Engineer: A lone tryptophan marks the site on this target, a KH type-2 domain-containing protein from Rhabditomorpha.

The target sequence is: MQKYSKKVLIRAEKSAQQLTIDSIRAAVLDTTPSDVAYSVQIRISEWEEQGEVLQIVGEIRCQKPRDGTLIIGKGGKRISEIGRRVNEHLHSLFQRQLYARLIVTCNGKLITQKK

The starting minibinder, with four helices and 94 residues, is: DEPAERILYAYLFLAYQFLRRLRRGRSLSERAMRVLARIFARAIEEMEKAGASKRFLREARRNYRKMKRAKDPSARRRYAVNLFEVVVEYLDSQ

Folding the sequences together gives this model.
Amino acid sequence: MQKYSKKVLIRAEKSAQQLTIDSIRAAVLDTTPSDVAYSVQIRISEWEEQGEVLQIVGEIRCQKPRDGTLIIGKGGKRISEIGRRVNEHLHSLFQRQLYARLIVTCNGKLITQKK
Amino acid sequence: DEPAERILYAYLFLAYQFLRRLRRGRSLSERAMRVLARIFARAIEEMEKAGASKRFLREARRNYRKMKRAKDPSARRRYAVNLFEVVVEYLDSQ
């Protein structure tokens, strides 16, 4: 029988997601020119337990494709560094096995790194 | 103020994900149980930092200890659920 306050559980989920969003924002701010970094919207598009590892997908939504290309960086170096910082921070914060994957989109379309 | 409460809510959510599996009759690996115990230990620490009453802290710690010592899976589940409910009750009272 479910005894838990729905209000508390909804807030709990939002709190976990917001801490993750804050981690991504901080990493973007530390690695990306400020005007671009402040212009993006960040959301959590997947939050799923897969075995013992928490799988998270964070979406960095850009206003223009050029901003997305900049966030990805040459050879994907910038987005890889952002991911490393986020995963390190979330491991410390949540004290569990997890993997946060970051995707960059513009107008709903995925921007991918190029070889 | 709000950041401290936010982390406790986040720990509650993380614990809920594990407890959902237990309620469906599924077992968690010993590693998953150790992760759950670590999450609860952190939640109790955050309750103490936030000034939770002795009643909340005593009940949380009692269930935590019993959960860790229990050999019977059914008893272990009961103590884990009890502990989760103490944290929920604390947060709901704020």

How do they meet?

Analyst: Every structure and outcome here comes from a prediction model, with no binding measured. Binder helix 1 lies along the site, setting its Phe13 against target Trp47. Helix 2 reaches target Glu52 and Gln95, while helix 4 covers target Tyr4 and Val8.

Engineer: Do the binder mutations Leu14Thr, Arg23Ile, Arg38His and Arg42Lys together weaken binding?

Analyst: Yes, predicted binding falls sharply. In helix 1, Leu14 rests against target Phe94, whereas threonine hydrogen-bonds to that residue's backbone and touches target Arg96. Ile23 keeps target Tyr4. In helix 2, His38 touches target Gln95 without arginine's backbone bond, and Lys42 loses contact. Lost hydrophobic packing may matter, but no mutation is isolated.

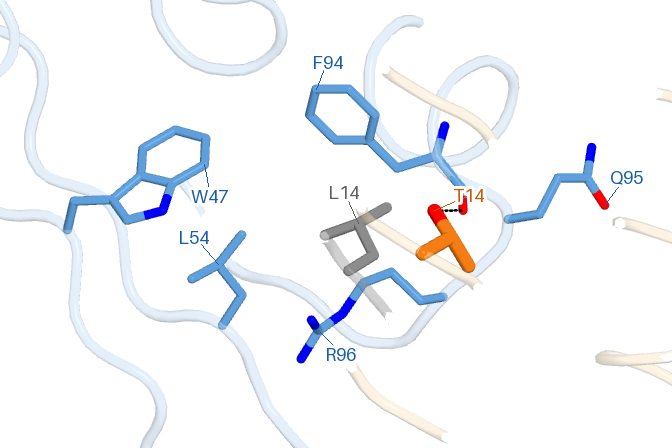
Leu14Thr, with the old side chain gray, the new one orange, and target residues including Phe94 and Arg96 blue. The close-ups each come from a single predicted structure, whose polar contacts are dashed; the description keeps to bonds found in a majority of the models.

Engineer: Should I prioritize Arg21Met when choosing which binders to make?

Analyst: No particular reason; predicted binding is about unchanged. This helix 1 arginine forms a salt bridge with target Glu49 and a hydrogen bond to the target Gly51 backbone. Methionine makes no lasting contact, so those polar links seem dispensable.

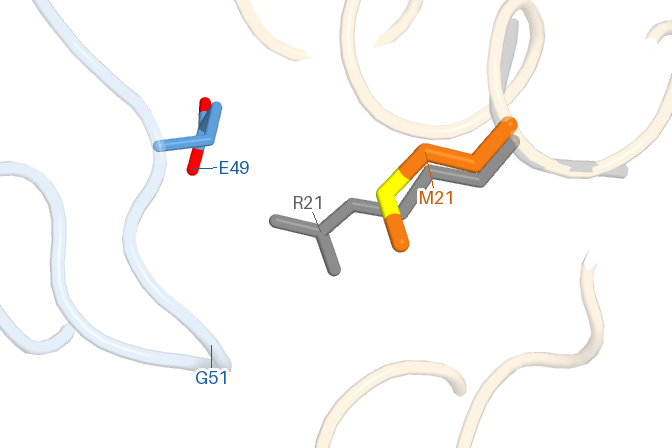
Arg21Met beside target Glu49 and Gly51.

Engineer: Do Leu14Asn and Arg38Ser strengthen binding?

Analyst: No, modelled binding gets much weaker. The binder has no reliable placement, so its new contacts are unknown. Polar asparagine plausibly suits target Phe94 poorly, and serine may be too short to reach the target Gln95 backbone.

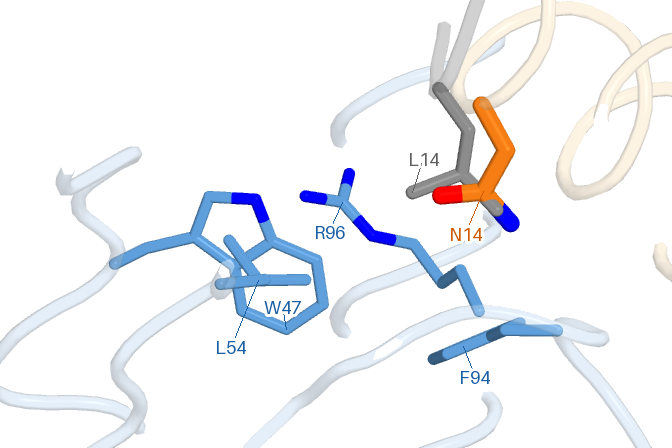
Leu14Asn among target Trp47, Leu54, Phe94 and Arg96.

Engineer: Is the binder improved by Gln17Arg, Arg38Asn, Arg42Asn and Glu85Asp?

Analyst: It appears not; predicted binding worsens greatly, and the docking is uncertain. Gln17 originally meets target Glu49, both arginines meet target Gln95, and Glu85 in helix 4 meets target Tyr4. Shortening the last three may put their partners out of reach.

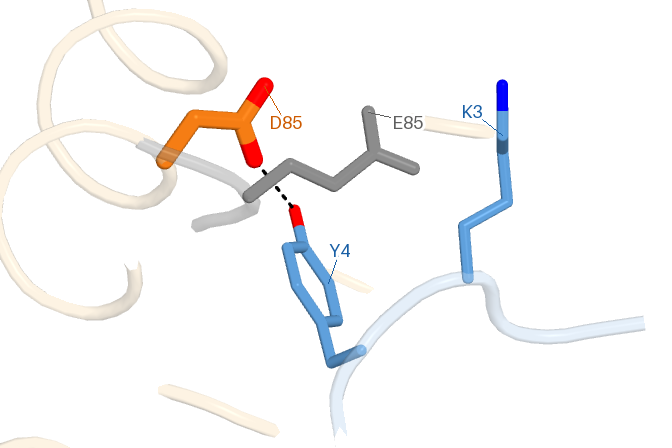
Glu85Asp near target Lys3 and Tyr4.

Engineer: Do Tyr9Trp, Leu12Met, Arg42Ala and Phe84Tyr weaken binding?

Analyst: Yes, severely in the prediction, which settles on no clear arrangement. Tyr9 and Leu12 in helix 1 originally gather around target Ala12, where a larger ring might not fit. The residues facing target Gln95 and Tyr4 change too, leaving the cause open.

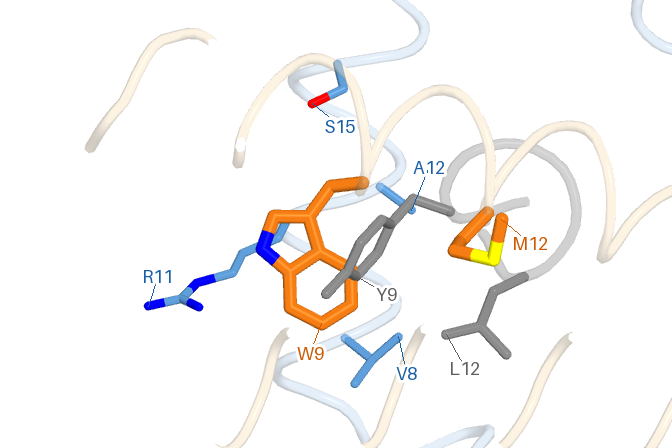
Tyr9Trp and Leu12Met with target Val8, Arg11, Ala12 and Ser15.

Engineer: Should I prioritize Leu12Tyr?

Analyst: No, deprioritize it; computed binding falls steeply. Leucine touches target Ala12, and tyrosine also reaches target Val8 and Leu9. Farther along, binder Gln17 loses target Glu49 and binder Ser29 loses target Glu52. The bulky ring may shift the binder's seating, despite touching more locally.

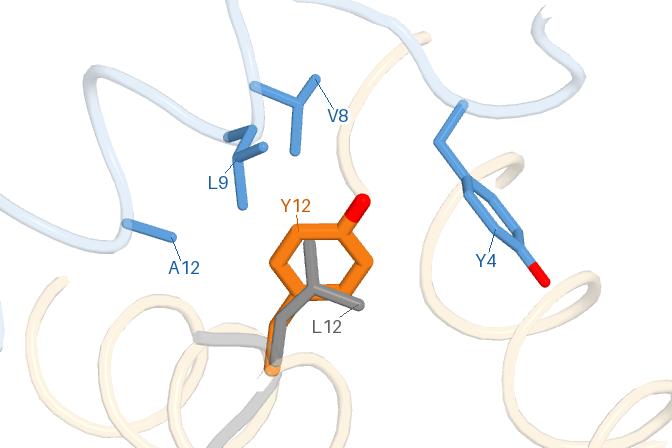
Leu12Tyr with target Tyr4, Val8, Leu9 and Ala12.

Engineer: Do Gln17Arg and Arg31Pro strengthen binding?

Analyst: No, it is predicted to be far weaker. Position 17 in helix 1 trades target Glu49 for a salt bridge with target Glu48 and a bond to the target Trp47 backbone. Pro31 still touches target Glu52 but cannot keep the salt bridge. Proline may also disturb helix 2, though either mutation could be responsible.

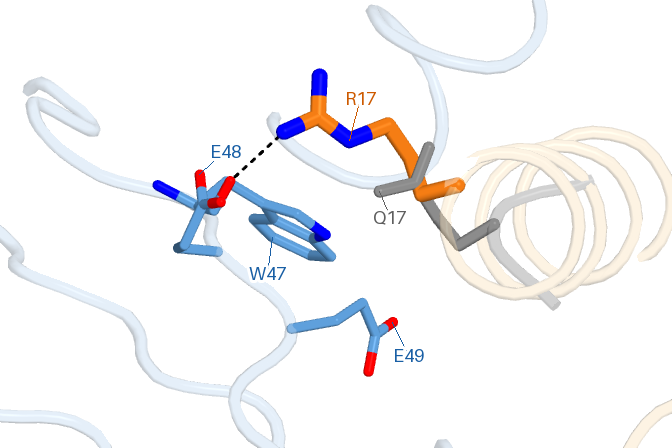
Gln17Arg beside target Trp47, Glu48 and Glu49.

Engineer: Is the binder improved by Phe13Ile and Phe18Leu?

Analyst: It appears not; modelled binding is much worse, with no dependable pose. In helix 1, Phe13 spans target Ala12, Glu13, Ala16 and Trp47, while Phe18 lies against target Arg96. Smaller aliphatic side chains probably cannot replace one or both of these flat rings.

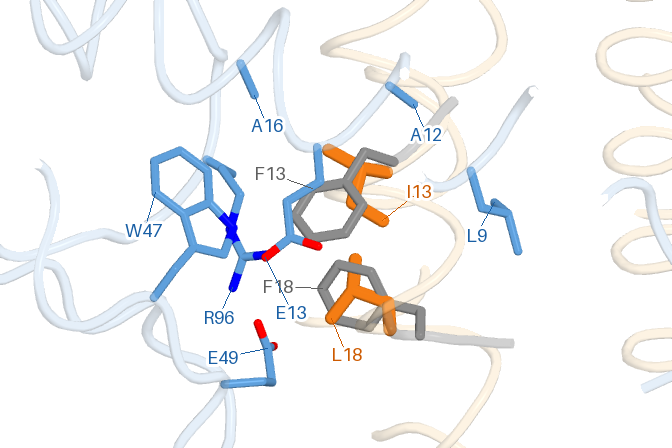
Phe13Ile and Phe18Leu with target residues including Ala12, Trp47 and Arg96.

Engineer: Does Leu91Val weaken binding?

Analyst: No, predicted binding looks unaffected. Leucine in helix 4 rests on target Val8, which the shorter valine only grazes. That contact seems to contribute little.

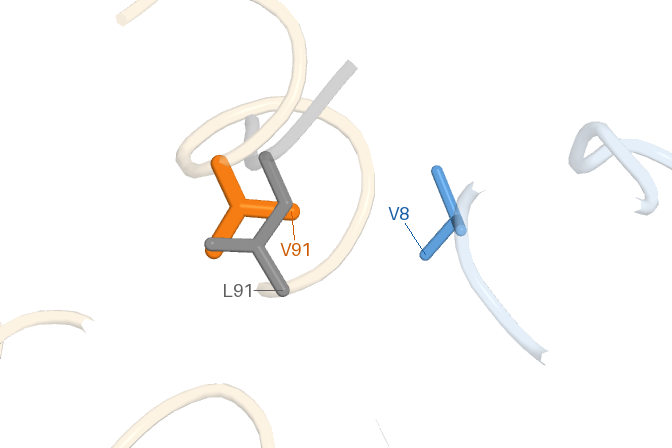
Leu91Val next to target Val8.

Engineer: Does Arg31His deserve priority?

Analyst: Not particularly; expected binding hardly moves. Histidine in helix 2 stays against target Glu52 without the salt bridge, suggesting that this charge pair is optional.

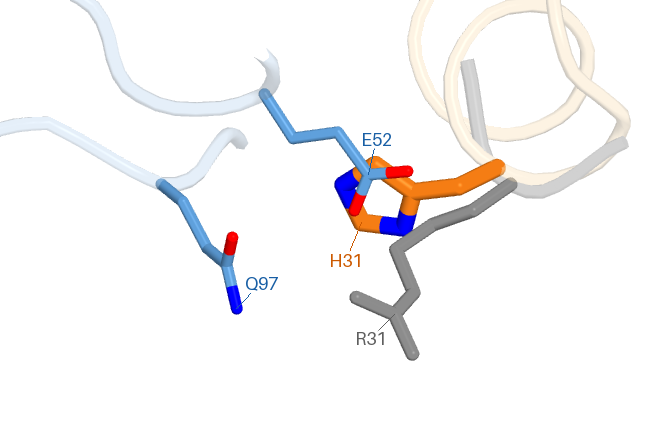
Arg31His near target Glu52 and Gln97.

Engineer: Do Tyr16Phe, Arg23Leu, Ala32Glu and Arg42Phe strengthen binding?

Analyst: No, computed binding gets far weaker, and the variant cannot be placed confidently. Tyr16, Arg23 and Arg42 originally meet target Leu9, Tyr4 and Gln95, respectively. Ala32 in helix 2 lies near target Glu52, so glutamate there could be repelled, although that is only one candidate cause.

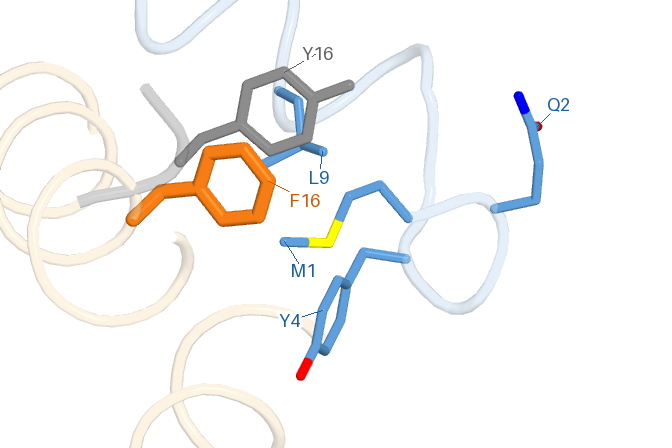
Tyr16Phe with target Met1, Gln2, Tyr4 and Leu9.

Engineer: Is the binder improved by Phe84Leu?

Analyst: It appears so; predicted binding rises, and this variant replaces the start as the working design. Both side chains contact target Tyr4 from helix 4. Elsewhere, binder Arg21 gains packing with target Glu49, while hydrogen bonds to target Gly51 and Glu52 disappear. Leucine may fit more comfortably, but the contacts do not clearly explain the gain.

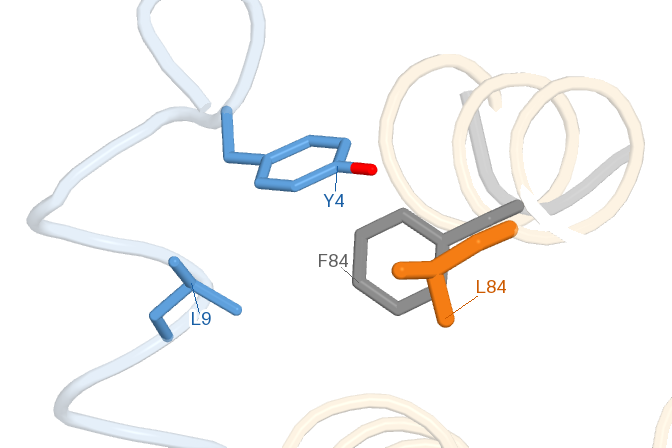
Phe84Leu beside target Tyr4 and Leu9.

Engineer: Do Val35Ser and Val81Glu weaken that design's binding?

Analyst: Yes, they do in the model, so neither is kept. Position 35 in helix 2 has no stable contact before or after, and position 81 in helix 4 only brushes target Tyr4. Both become polar, but their contacts leave the loss unexplained.

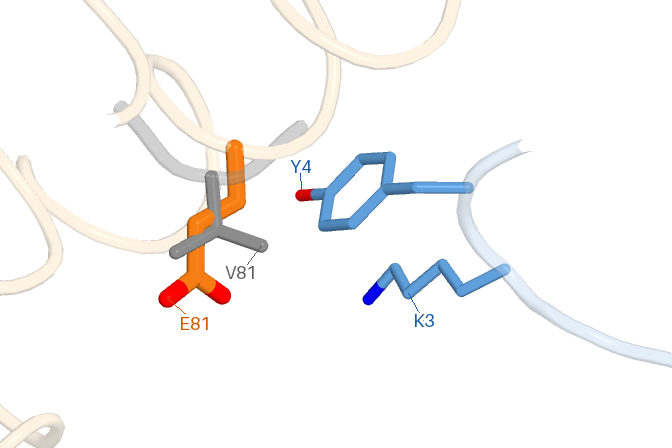
Val81Glu near target Lys3 and Tyr4.

Engineer: Should I prioritize Ile7Leu with Val35Ser?

Analyst: Yes, prioritize the pair; predicted binding rises, and both join the working design. Leu7 in helix 1 keeps isoleucine's contact with target Leu93, and Ser35 now meets target Arg96. The bonds to target Gly51 and Glu52 return. Leucine generally suits helices better than isoleucine, which may help, but neither mutation appears alone.

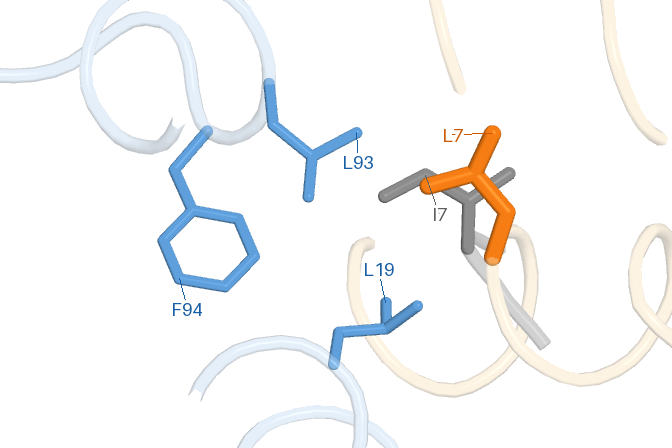
Ile7Leu among target Leu19, Leu93 and Phe94.

Engineer: Do Arg6Gln and Val81Glu strengthen binding?

Analyst: No, modelled binding stays about the same. In helix 1, glutamine keeps target Ser15 and Leu19 but gives up target Gln18 and the salt bridge with target Asp22. Glu81 remains at the fringe, skimming target Tyr4.

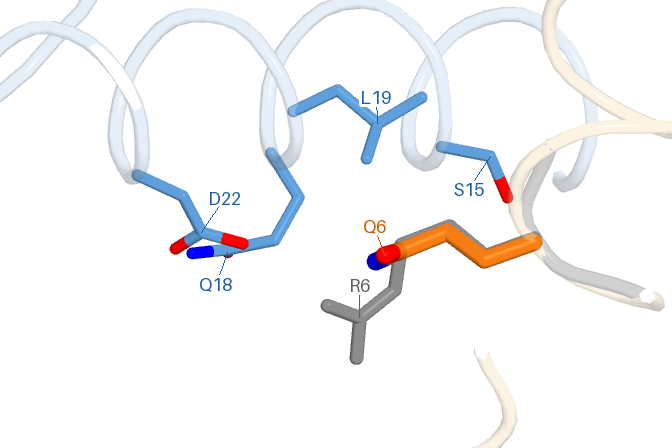
Arg6Gln with target Ser15, Gln18, Leu19 and Asp22.

Engineer: Is the binder improved by Arg6Leu?

Analyst: It appears not; predicted binding barely changes. Leucine keeps and loses the same partners as glutamine. Together, these variants suggest that position 6 needs no positive charge.

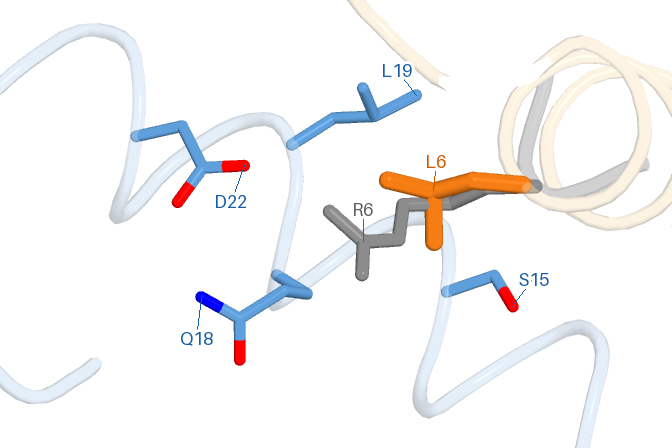
Arg6Leu with target Ser15, Gln18, Leu19 and Asp22.

Engineer: Does Arg23Ala weaken binding?

Analyst: No, computed binding looks unaffected. In the working design, this helix 1 arginine leans on target Met1, which alanine scarcely reaches. Chain ends are often mobile, so that contact may be worth little.

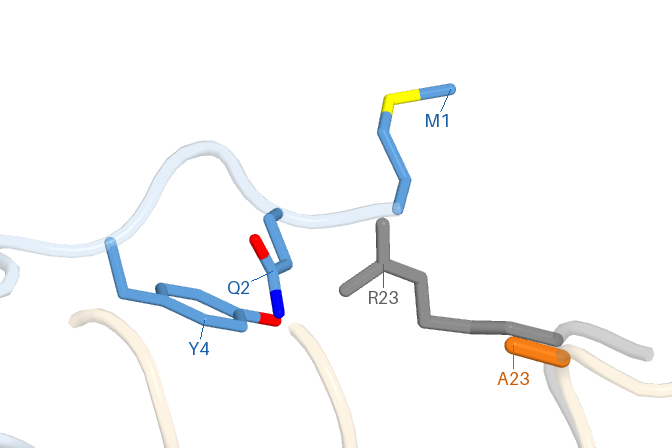
Arg23Ala near target Met1, Gln2 and Tyr4.

Engineer: Should I prioritize the combination of Arg20Gln, Arg21Met, Val81Glu and Asn82Arg?

Analyst: Yes; predicted binding rises, and all four enter the working design. Met21 lies against target Glu49, replacing arginine's bond to target Gly51, and binder Ala32 gains contact with target Glu52. Position 20 in helix 1 and position 82 in helix 4 have no persistent target contact, and Glu81 stays marginal. Arg21Met alone is neutral in the starting design, so the benefit may depend on context or on the other mutations.

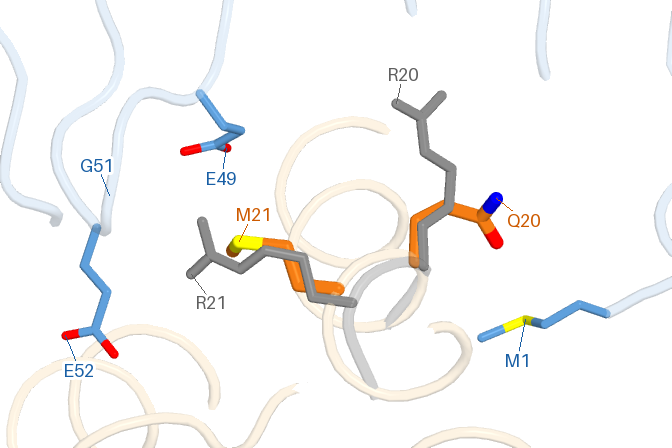
Arg21Met and Arg20Gln with target Met1, Glu49, Gly51 and Glu52.

Engineer: Does Met67Phe strengthen binding?

Analyst: No, expected binding stays about level, so methionine remains. Neither side chain engages the target from helix 3. Elsewhere, binder Ser35 gains a bond to the target Gln95 backbone and binder Arg23 loses target Met1, with no evident net effect.

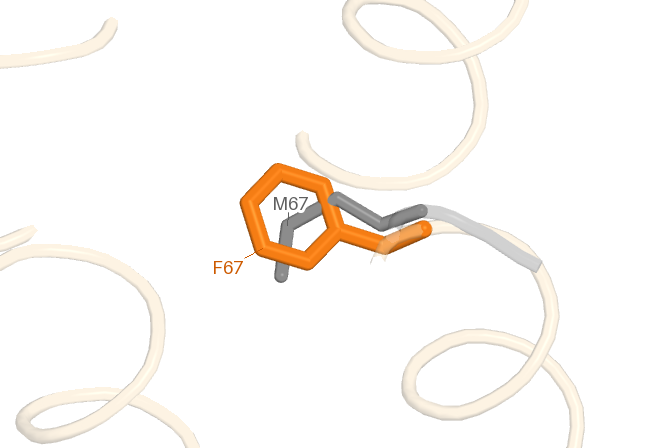
Met67Phe, with no target residue close enough to draw.

Engineer: Which design is best overall?

Analyst: The one carrying Ile7Leu, Arg20Gln, Arg21Met, Val35Ser, Val81Glu, Asn82Arg and Phe84Leu. It is predicted to bind far better than the start, with a confidently modelled interface.

Its sequence is: DEPAERLLYAYLFLAYQFLQMLRRGRSLSERAMRSLARIFARAIEEMEKAGASKRFLREARRNYRKMKRAKDPSARRRYAERLLEVVVEYLDSQ

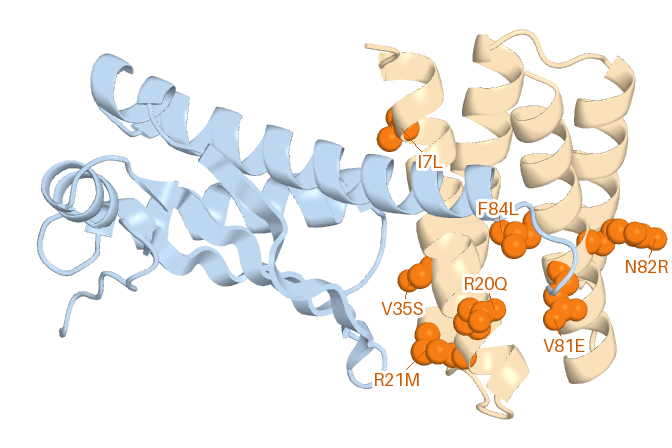
The final complex, with the target pale blue, the binder pale orange, and side chains that differ from the start as orange spheres.

Engineer: What does this target want from a binder?

Analyst: The predictions favor a largely hydrophobic face on helix 1. Aromatic Tyr9, Phe13 and Tyr16 cover the target helix around its Val8, Leu9 and Ala12, with Phe13 also reaching target Trp47. Leucines at 7, 12 and 14 meet target Leu93, Ala12 and Phe94, while Phe18 meets target Arg96 and Gln17 hydrogen-bonds to target Trp47.

Around that face, they favor leucine over phenylalanine at 84, against target Tyr4. The best design also has serine at 35 beside target Arg96 and long arginines at 38 and 42 reaching target Gln95. The binder's charges at 6, 21, 23 and 31 each look optional.

The clearest thing to avoid is tyrosine at 12. Polar residues at 14, loss of the rings at 13 and 18, arginine at 17, proline at 31 and replacements at 38 or 42 also look risky, though that evidence comes only from combined mutations. Overall, the predictions favor preserving the fit of helix 1 over adding bulk or salt bridges.